User: The target is a HIRAN domain-containing protein from Psychrosphaera, and the binder is a nanobody.

Target: MGTFFTKLVGVTHDCPNGTNRQRVIRKYVKAGQRVFLIREPENQFDPEAIAAWIVHKGFFKNTKYHIGYISSSISCDLSGEIDDGKRATAQVKNVTGGIGGQPFGVNIEVSTAFKK

Starting binder: EVQLLESGGGLVQAGDSLRLSCAASGRTSSIIDMGWFRQAPGKEREFVAAIHWSSGSTYYADSVKGRFTISRDNAKNTVYLQMNSLKPEDTAIYYCAADDFLDRYYRYDLDFYTYWGQGTQVTVSS

The two are predicted to dock like this:
């Protein structure tokens, strides 16, 4: 009901920690993995931006990777909902590409619900 | 890198108090939030308490609210968990966690915290 699918944008840019997003996606991103949606209201290019992050679990340290963004066609409405206190959750539906030199893509499932 | 070391666990009786400490070392200037999670035998790890480093704001799970108090010593880069009116249900391994991410929306979400300690056992006998 409050669930939809979308493909992340910006997946070919580097992660903020300098790590290549394509390598992170190839190595760590798989179906069912949790995606953390993070509002960037201070984003000078798009104050409605919603960043997509994953967390790779290590022994005593978890590493966060910024793997892309929600498309602006979606974040134009979803950003306001998150700012108004609705919870948005997401997980990886599947990873595409990686064949014949095609870059990897990430499809996610997004759900919204009242914050509790 | 940040390293976290918990201490202060032990065996106490129901109704007793206990104070846990978590000392942070390494690149501690990057810490935004610190907190405590716990894992009882046969249960999943759950949020207990957190403190936002710069504002000092505190956050608690409903099950411990009013009994537990989280605090910070800026000079020692240490957080404390004062646990009062302990119950057998509080028996668990208590883990310190710290996060260096600027976004605080996932404060009580164990999957989001970057750094973890080894844990300290708290056992509350009836």

Where do they meet?

Expert: The target offers a hydrophobic patch on its strands, formed by Phe36, Ile38, Trp53 and Val55 and bordered by positively charged Arg34, Lys57, Lys61 and Lys64. The binder covers it mainly with its CDR3 loop. Numbering is sequential along each chain and follows no antibody scheme. All structures and the effects of all changes are inferred from computed predictions, not measured.

User: The first design puts asparagine in place of His52 and tryptophan in place of both Phe112 and Tyr113. His52, in CDR2, has no lasting contact. In CDR3, Phe112 lies against target Phe36, Ile38 and Lys64, and Tyr113's backbone hydrogen-bonds to target Asn62. Does this hurt binding?

Expert: No, it is predicted to help, and this becomes the current lead. Trp112 keeps the old contacts and adds target Trp53 and Val55, Trp113 keeps the backbone bond, and Asn52 remains uninvolved. This design alone cannot show which change deserves credit.

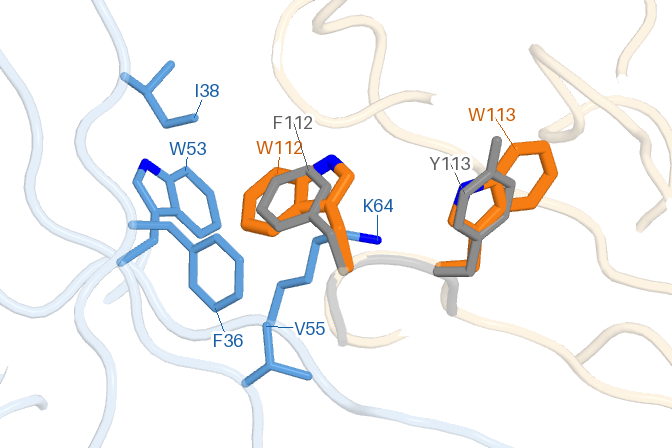
Tryptophan in place of Phe112 and Tyr113, with old side chains gray, new ones orange, and target Phe36, Ile38, Trp53, Val55 and Lys64 blue. Here and below, any dashes link polar atoms that lie close in one sampled model; a bond that most other predictions lack is treated as absent in the text.

User: Next come serine in place of Tyr105, methionine in place of Tyr106 and leucine in place of Tyr115, all in CDR3. Tyr105 touches target Arg87, and Tyr115 target Lys61. Tyr106 covers target Phe36, Leu37 and Ile38, hydrogen-bonding to Leu37's backbone. True or false: this favors binding.

Expert: False; predicted binding is far worse. Met106 loses target Leu37, Ser105 only grazes target Lys115, and Leu115 disengages. Binder Phe101 also loses target Trp53 and Lys64. Removing these rings probably costs packing.

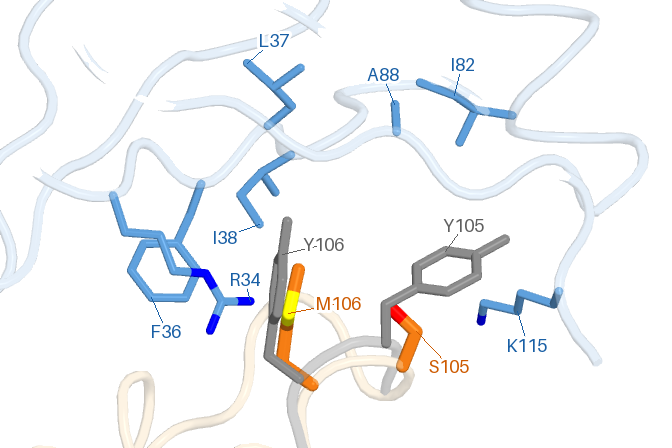
Methionine in place of Tyr106 and serine in place of Tyr105, with target Phe36, Leu37, Ile38 and Lys115.

User: What do threonine in place of Asp103, glutamate in place of Tyr106 and asparagine in place of Asp109 do to affinity? Asp103 touches target Ile38, Tyr106 covers the patch, and Asp109 forms a salt bridge with target Arg34.

Expert: They sharply reduce predicted affinity. No reliable bound arrangement emerges, so contacts cannot explain it, though a charge on the hydrophobic patch is a plausible liability.

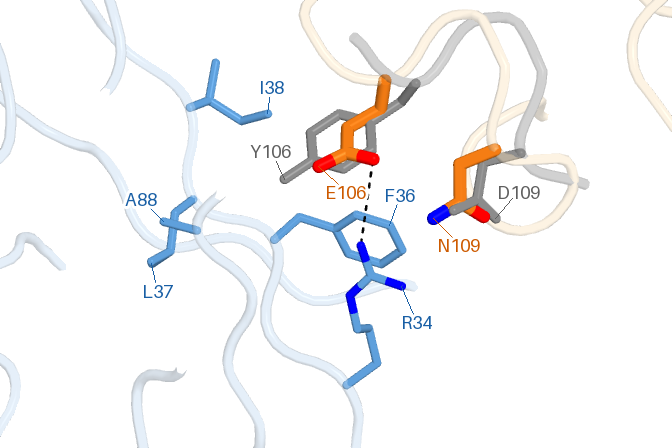
Glutamate in place of Tyr106 and asparagine in place of Asp109, with target Arg34, Phe36 and Ile38.

User: Leu110, in CDR3, only brushes target Lys57. Is tryptophan in place of Leu110 worth synthesizing for tighter binding?

Expert: Likely yes; predicted binding improves, and the change joins the current lead. Trp110 also just brushes that lysine, while binder Asp111 loses its salt bridge to it, so the contacts leave the gain unexplained.

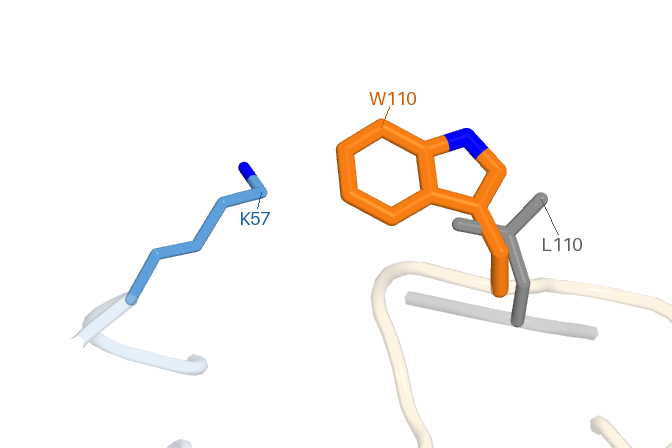
Tryptophan in place of Leu110, with target Lys57.

User: Phe101, in CDR3, rests on target Ile38, Trp53 and Lys64. Does methionine in place of Phe101 enhance affinity over the current lead?

Expert: No, modelled affinity is comparable, and the lead stands. Met101 keeps target Trp53 and Lys64 but loses Ile38, while binder Tyr105 gains a hydrogen bond to target Ile82's backbone. A flexible hydrophobic side chain apparently suffices.

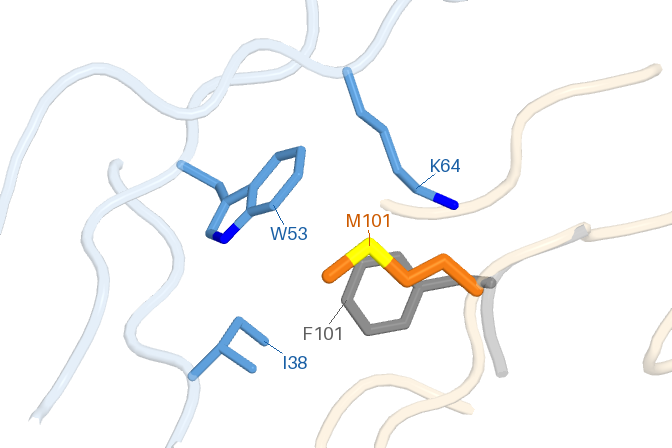
Methionine in place of Phe101, with target Ile38, Trp53 and Lys64.

User: Tyr106 now sits on target Phe36 and Ile38 and bonds to Leu37's backbone. Verdict on isoleucine in place of Tyr106?

Expert: Strongly detrimental in the prediction. Ile106 retains only target Phe36. Hydrophobicity alone seems insufficient, since a short, branched side chain lacks the ring's reach.

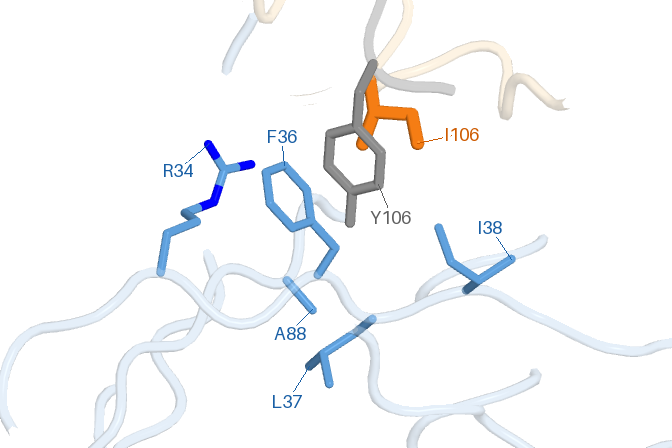
Isoleucine in place of Tyr106, with target Phe36, Leu37 and Ile38.

User: Consider histidine in place of Phe101, glutamate in place of Asp103 and proline in place of Tyr106. Both old rings contact the patch, while Asp103 now skims target Arg39. Does this hurt binding?

Expert: Yes, predicted binding suffers badly. His101 keeps only target Lys64, Glu103 grazes target Ile38, and Pro106 has no stable contact. Uncovering the patch is the likely cause, and proline may also distort the loop.

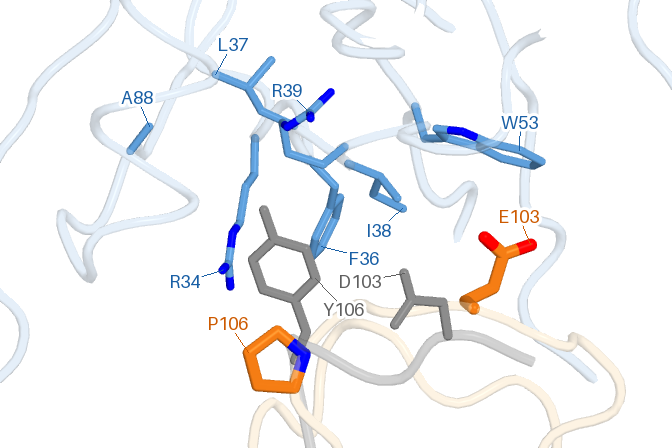
Proline in place of Tyr106 and glutamate in place of Asp103, with target Phe36, Ile38 and Arg39.

User: Asp111 lies against target Arg34 and Phe36, forming a salt bridge with the arginine. True or false: glutamate in place of Asp111 favors binding.

Expert: False; binding is expected to be unaffected, so aspartate stays. Glu111 loses the packing but keeps the salt bridge, which may matter more. Binder Tyr105 also picks up target Ile82.

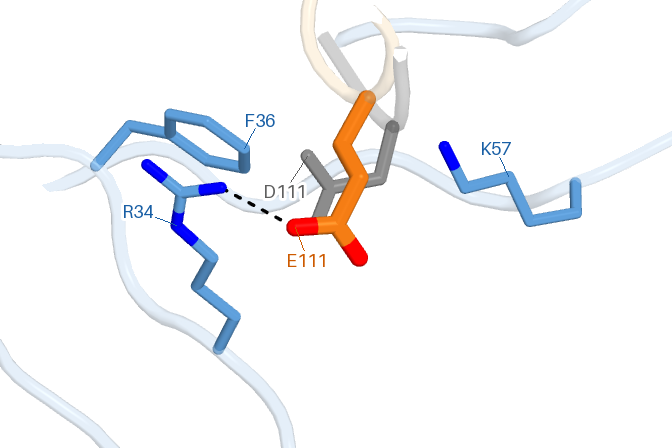
Glutamate in place of Asp111, with target Arg34, Phe36 and Lys57.

User: Asp99 and Asp111 pair with target Lys64 and Arg34, respectively, and Tyr115 touches target Lys61. What does tyrosine in place of both aspartates, with asparagine in place of Tyr115, do to affinity?

Expert: It reduces computed affinity. Tyr111 meets target Phe36, Val55, Lys57 and Asn62, but Tyr99 disengages, Asn115 makes only glancing contact, and binder Phe101 loses target Lys64. Both salt bridges vanish, and the new packing probably cannot offset the combined losses.

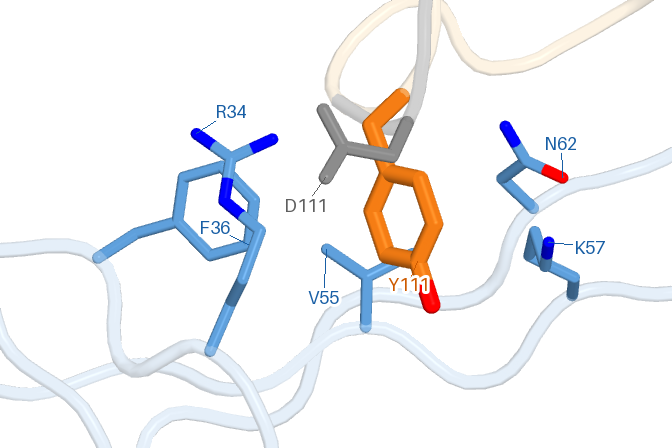
Tyrosine in place of Asp111, with target Arg34, Phe36, Val55 and Lys57.

User: Trp112 spans target Phe36, Ile38, Trp53, Val55 and Lys64. Is phenylalanine in place of Trp112 worth making for tighter binding?

Expert: Probably not; predicted binding looks unchanged, and tryptophan stays. Phe112 loses only target Trp53, while binder Tyr105 gains target Ile82. Either ring seems adequate, which cautions against crediting the first design's gain to Trp112 alone.

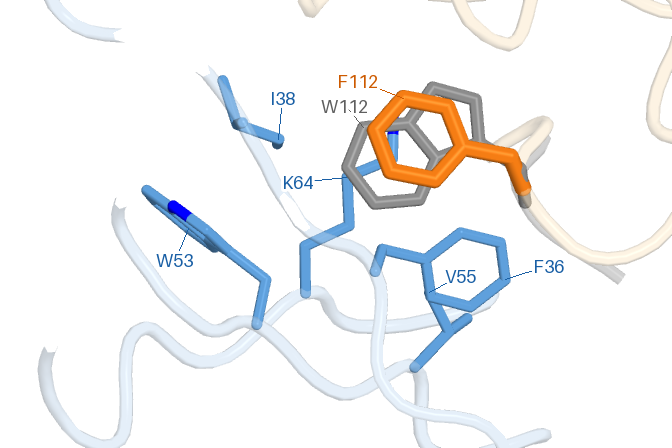
Phenylalanine in place of Trp112, with target Phe36, Ile38, Trp53 and Val55.

User: Now combine phenylalanine in place of Trp112 with arginine in place of both Tyr106 and Tyr115. The old residues cover the patch and target Lys61. Is affinity enhanced?

Expert: No, modelled affinity is greatly diminished. Arg106 keeps tyrosine's contacts but sits near target Arg34 and Arg87, suggesting charge repulsion. Phe112 misses target Ile38 and Trp53, Arg115 disengages, and hydrogen bonds from binder positions 112 to 114 disappear, so the blame may be shared.

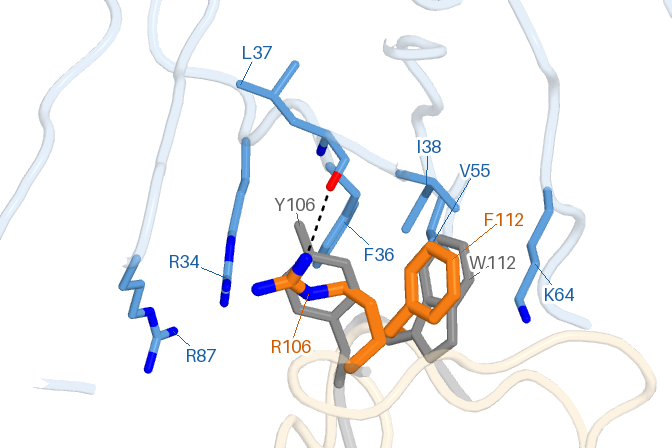
Phenylalanine in place of Trp112 and arginine in place of Tyr106, with target Arg34, Phe36, Lys64 and Arg87.

User: Verdict on phenylalanine in place of Tyr106, which touches target Phe36 and Ile38 and hydrogen-bonds to Leu37?

Expert: Neutral in the prediction, so tyrosine stays. Phe106 loses the hydrogen bond but lies against all three residues. The ring appears to matter more than the hydroxyl.

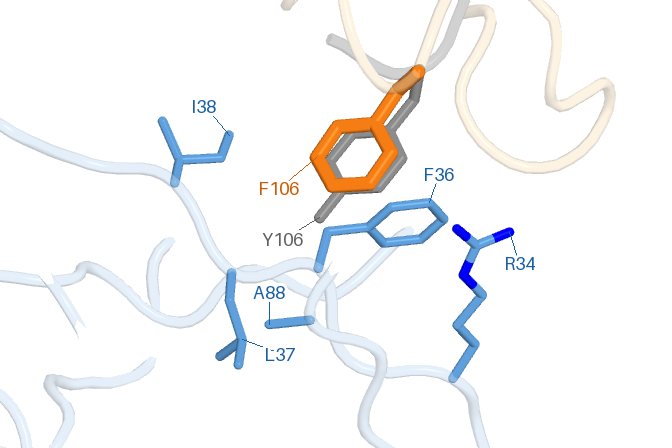
Phenylalanine in place of Tyr106, with target Phe36, Leu37 and Ile38.

User: Asp103 hardly reaches target Arg39. Does lysine in place of Asp103 hurt binding?

Expert: No, predicted binding is essentially unchanged, and the lead stands. Lys103 forms a salt bridge with target Glu42, perhaps too exposed to water to add much.

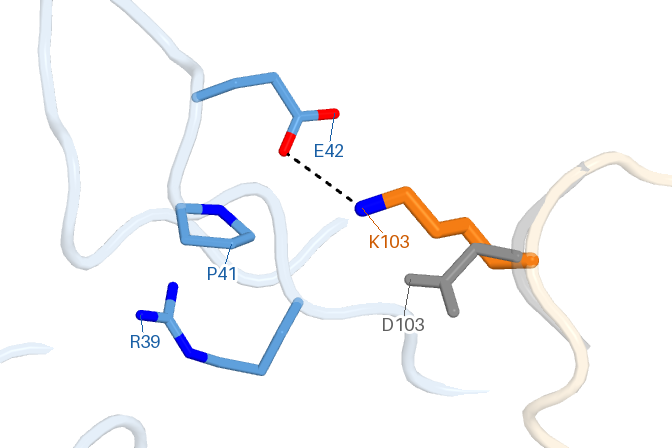
Lysine in place of Asp103, with target Arg39, Pro41 and Glu42.

User: Take valine in place of Ile32, asparagine in place of Asp99 and glutamine in place of Tyr105. Asp99 pairs with target Lys64, while Ile32, in CDR1, and Tyr105 lack stable contacts in the current lead. True or false: this favors binding.

Expert: True, as predicted, and all three changes enter the current lead. Gln105 hydrogen-bonds to target Leu37's backbone, touches Ile82, and bonds through its own backbone to Arg87. Asn99 holds target Lys64 by a hydrogen bond, and Val32 remains uninvolved. The glutamine contacts could explain the gain, but no design isolates them.

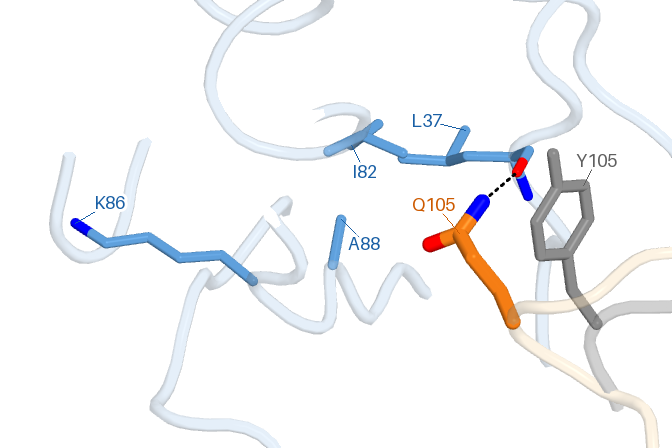
Glutamine in place of Tyr105, with target Leu37 and Ile82.

User: Phe101 still rests on target Ile38, Trp53 and Lys64. What does glycine in place of Phe101 do to affinity?

Expert: It lowers predicted affinity. Gly101 merely grazes target Lys64, probably leaving hydrophobic surface uncovered and the loop looser.

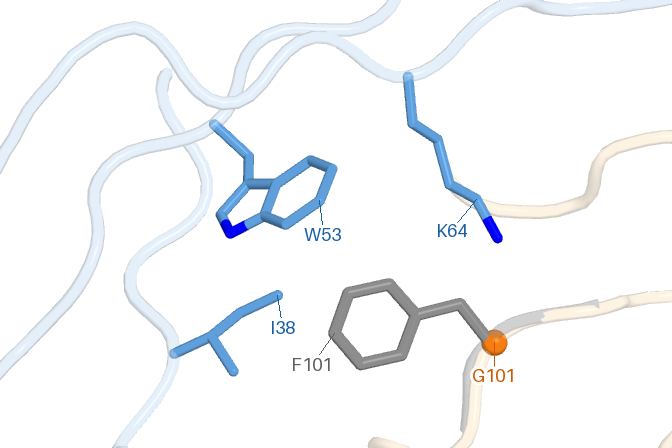
Glycine in place of Phe101, with target Ile38, Trp53 and Lys64.

User: Arg104, in CDR3, only skims target Lys115. Is asparagine in place of Arg104 worth synthesizing?

Expert: Probably not; computed binding is about the same, so arginine stays. Asn104 has no lasting contact, suggesting this side chain contributes little.

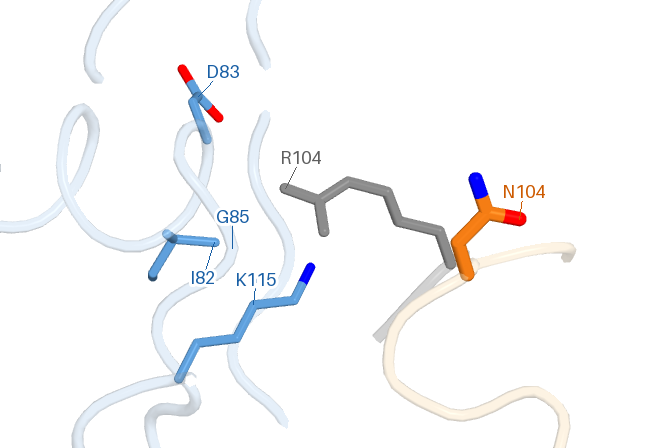
Asparagine in place of Arg104, with target Ile82, Asp83 and Lys115.

User: Does leucine in place of Phe101, the ring on target Ile38, Trp53 and Lys64, enhance affinity?

Expert: No, expected affinity is comparable, and phenylalanine stays. Like methionine, Leu101 keeps target Trp53 and Lys64. Hydrophobic bulk seems sufficient here.

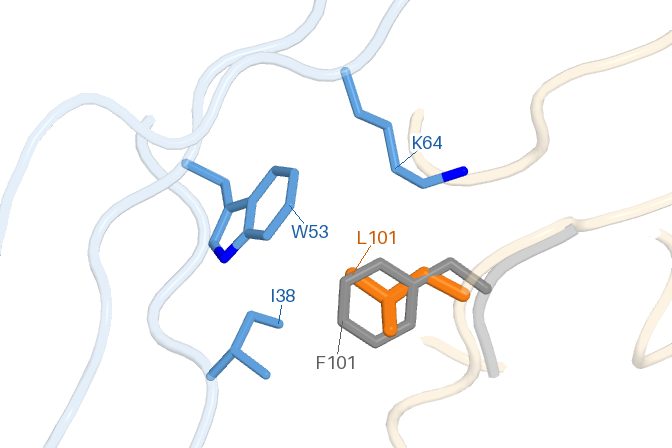
Leucine in place of Phe101, with target Ile38, Trp53 and Lys64.

User: Which design is best overall?

Expert: The current lead, carrying Val32, Asn52, Asn99, Gln105, Trp110, Trp112 and Trp113. It is predicted to bind far better than the starting design, with a confidently modelled interface.

Its sequence: EVQLLESGGGLVQAGDSLRLSCAASGRTSSIVDMGWFRQAPGKEREFVAAINWSSGSTYYADSVKGRFTISRDNAKNTVYLQMNSLKPEDTAIYYCAANDFLDRQYRYDWDWWTYWGQGTQVTVSS

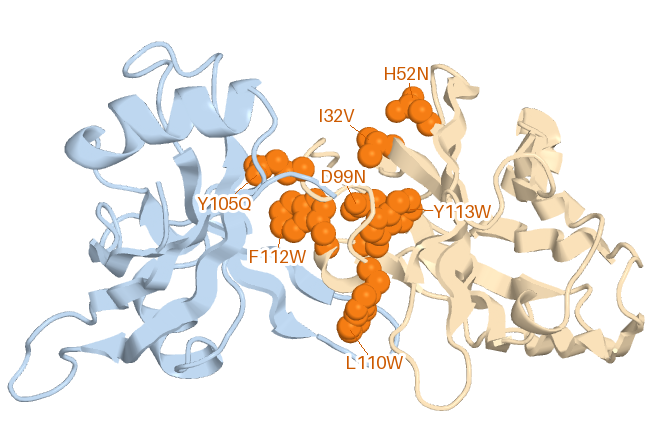
The final complex, with the target pale blue, the binder pale orange, and side chains that differ from the start as orange spheres.

User: What does this target want from a binder?

Expert: The predictions favor a CDR3 that covers the hydrophobic patch. Binder position 106 wants tyrosine or phenylalanine over target Phe36 and Ile38. Position 112 accepts tryptophan or phenylalanine, and 101 needs hydrophobic bulk, aromatic or not, against target Trp53 and Lys64.

Around the patch, they favor polar partners. The best design has acids at 109 and 111 facing target Arg34, Asn99 and Asp100 at target Lys64, and Gln105 at target Leu37. Backbone hydrogen bonds from binder residues 112 to 114 and 116 hold target Lys64, Asn62 and Phe60, and binder Tyr115 lies against target Lys61. Tryptophan is favored at 110 for unclear reasons, while 103 and 104 look tolerant.

The predictions argue against isoleucine at 106 and glycine at 101. From combined changes, and so less certainly, they also argue against methionine, proline or a charge at 106, replacing Tyr115, and trading the polar residues at 99 and 111 for bulky rings.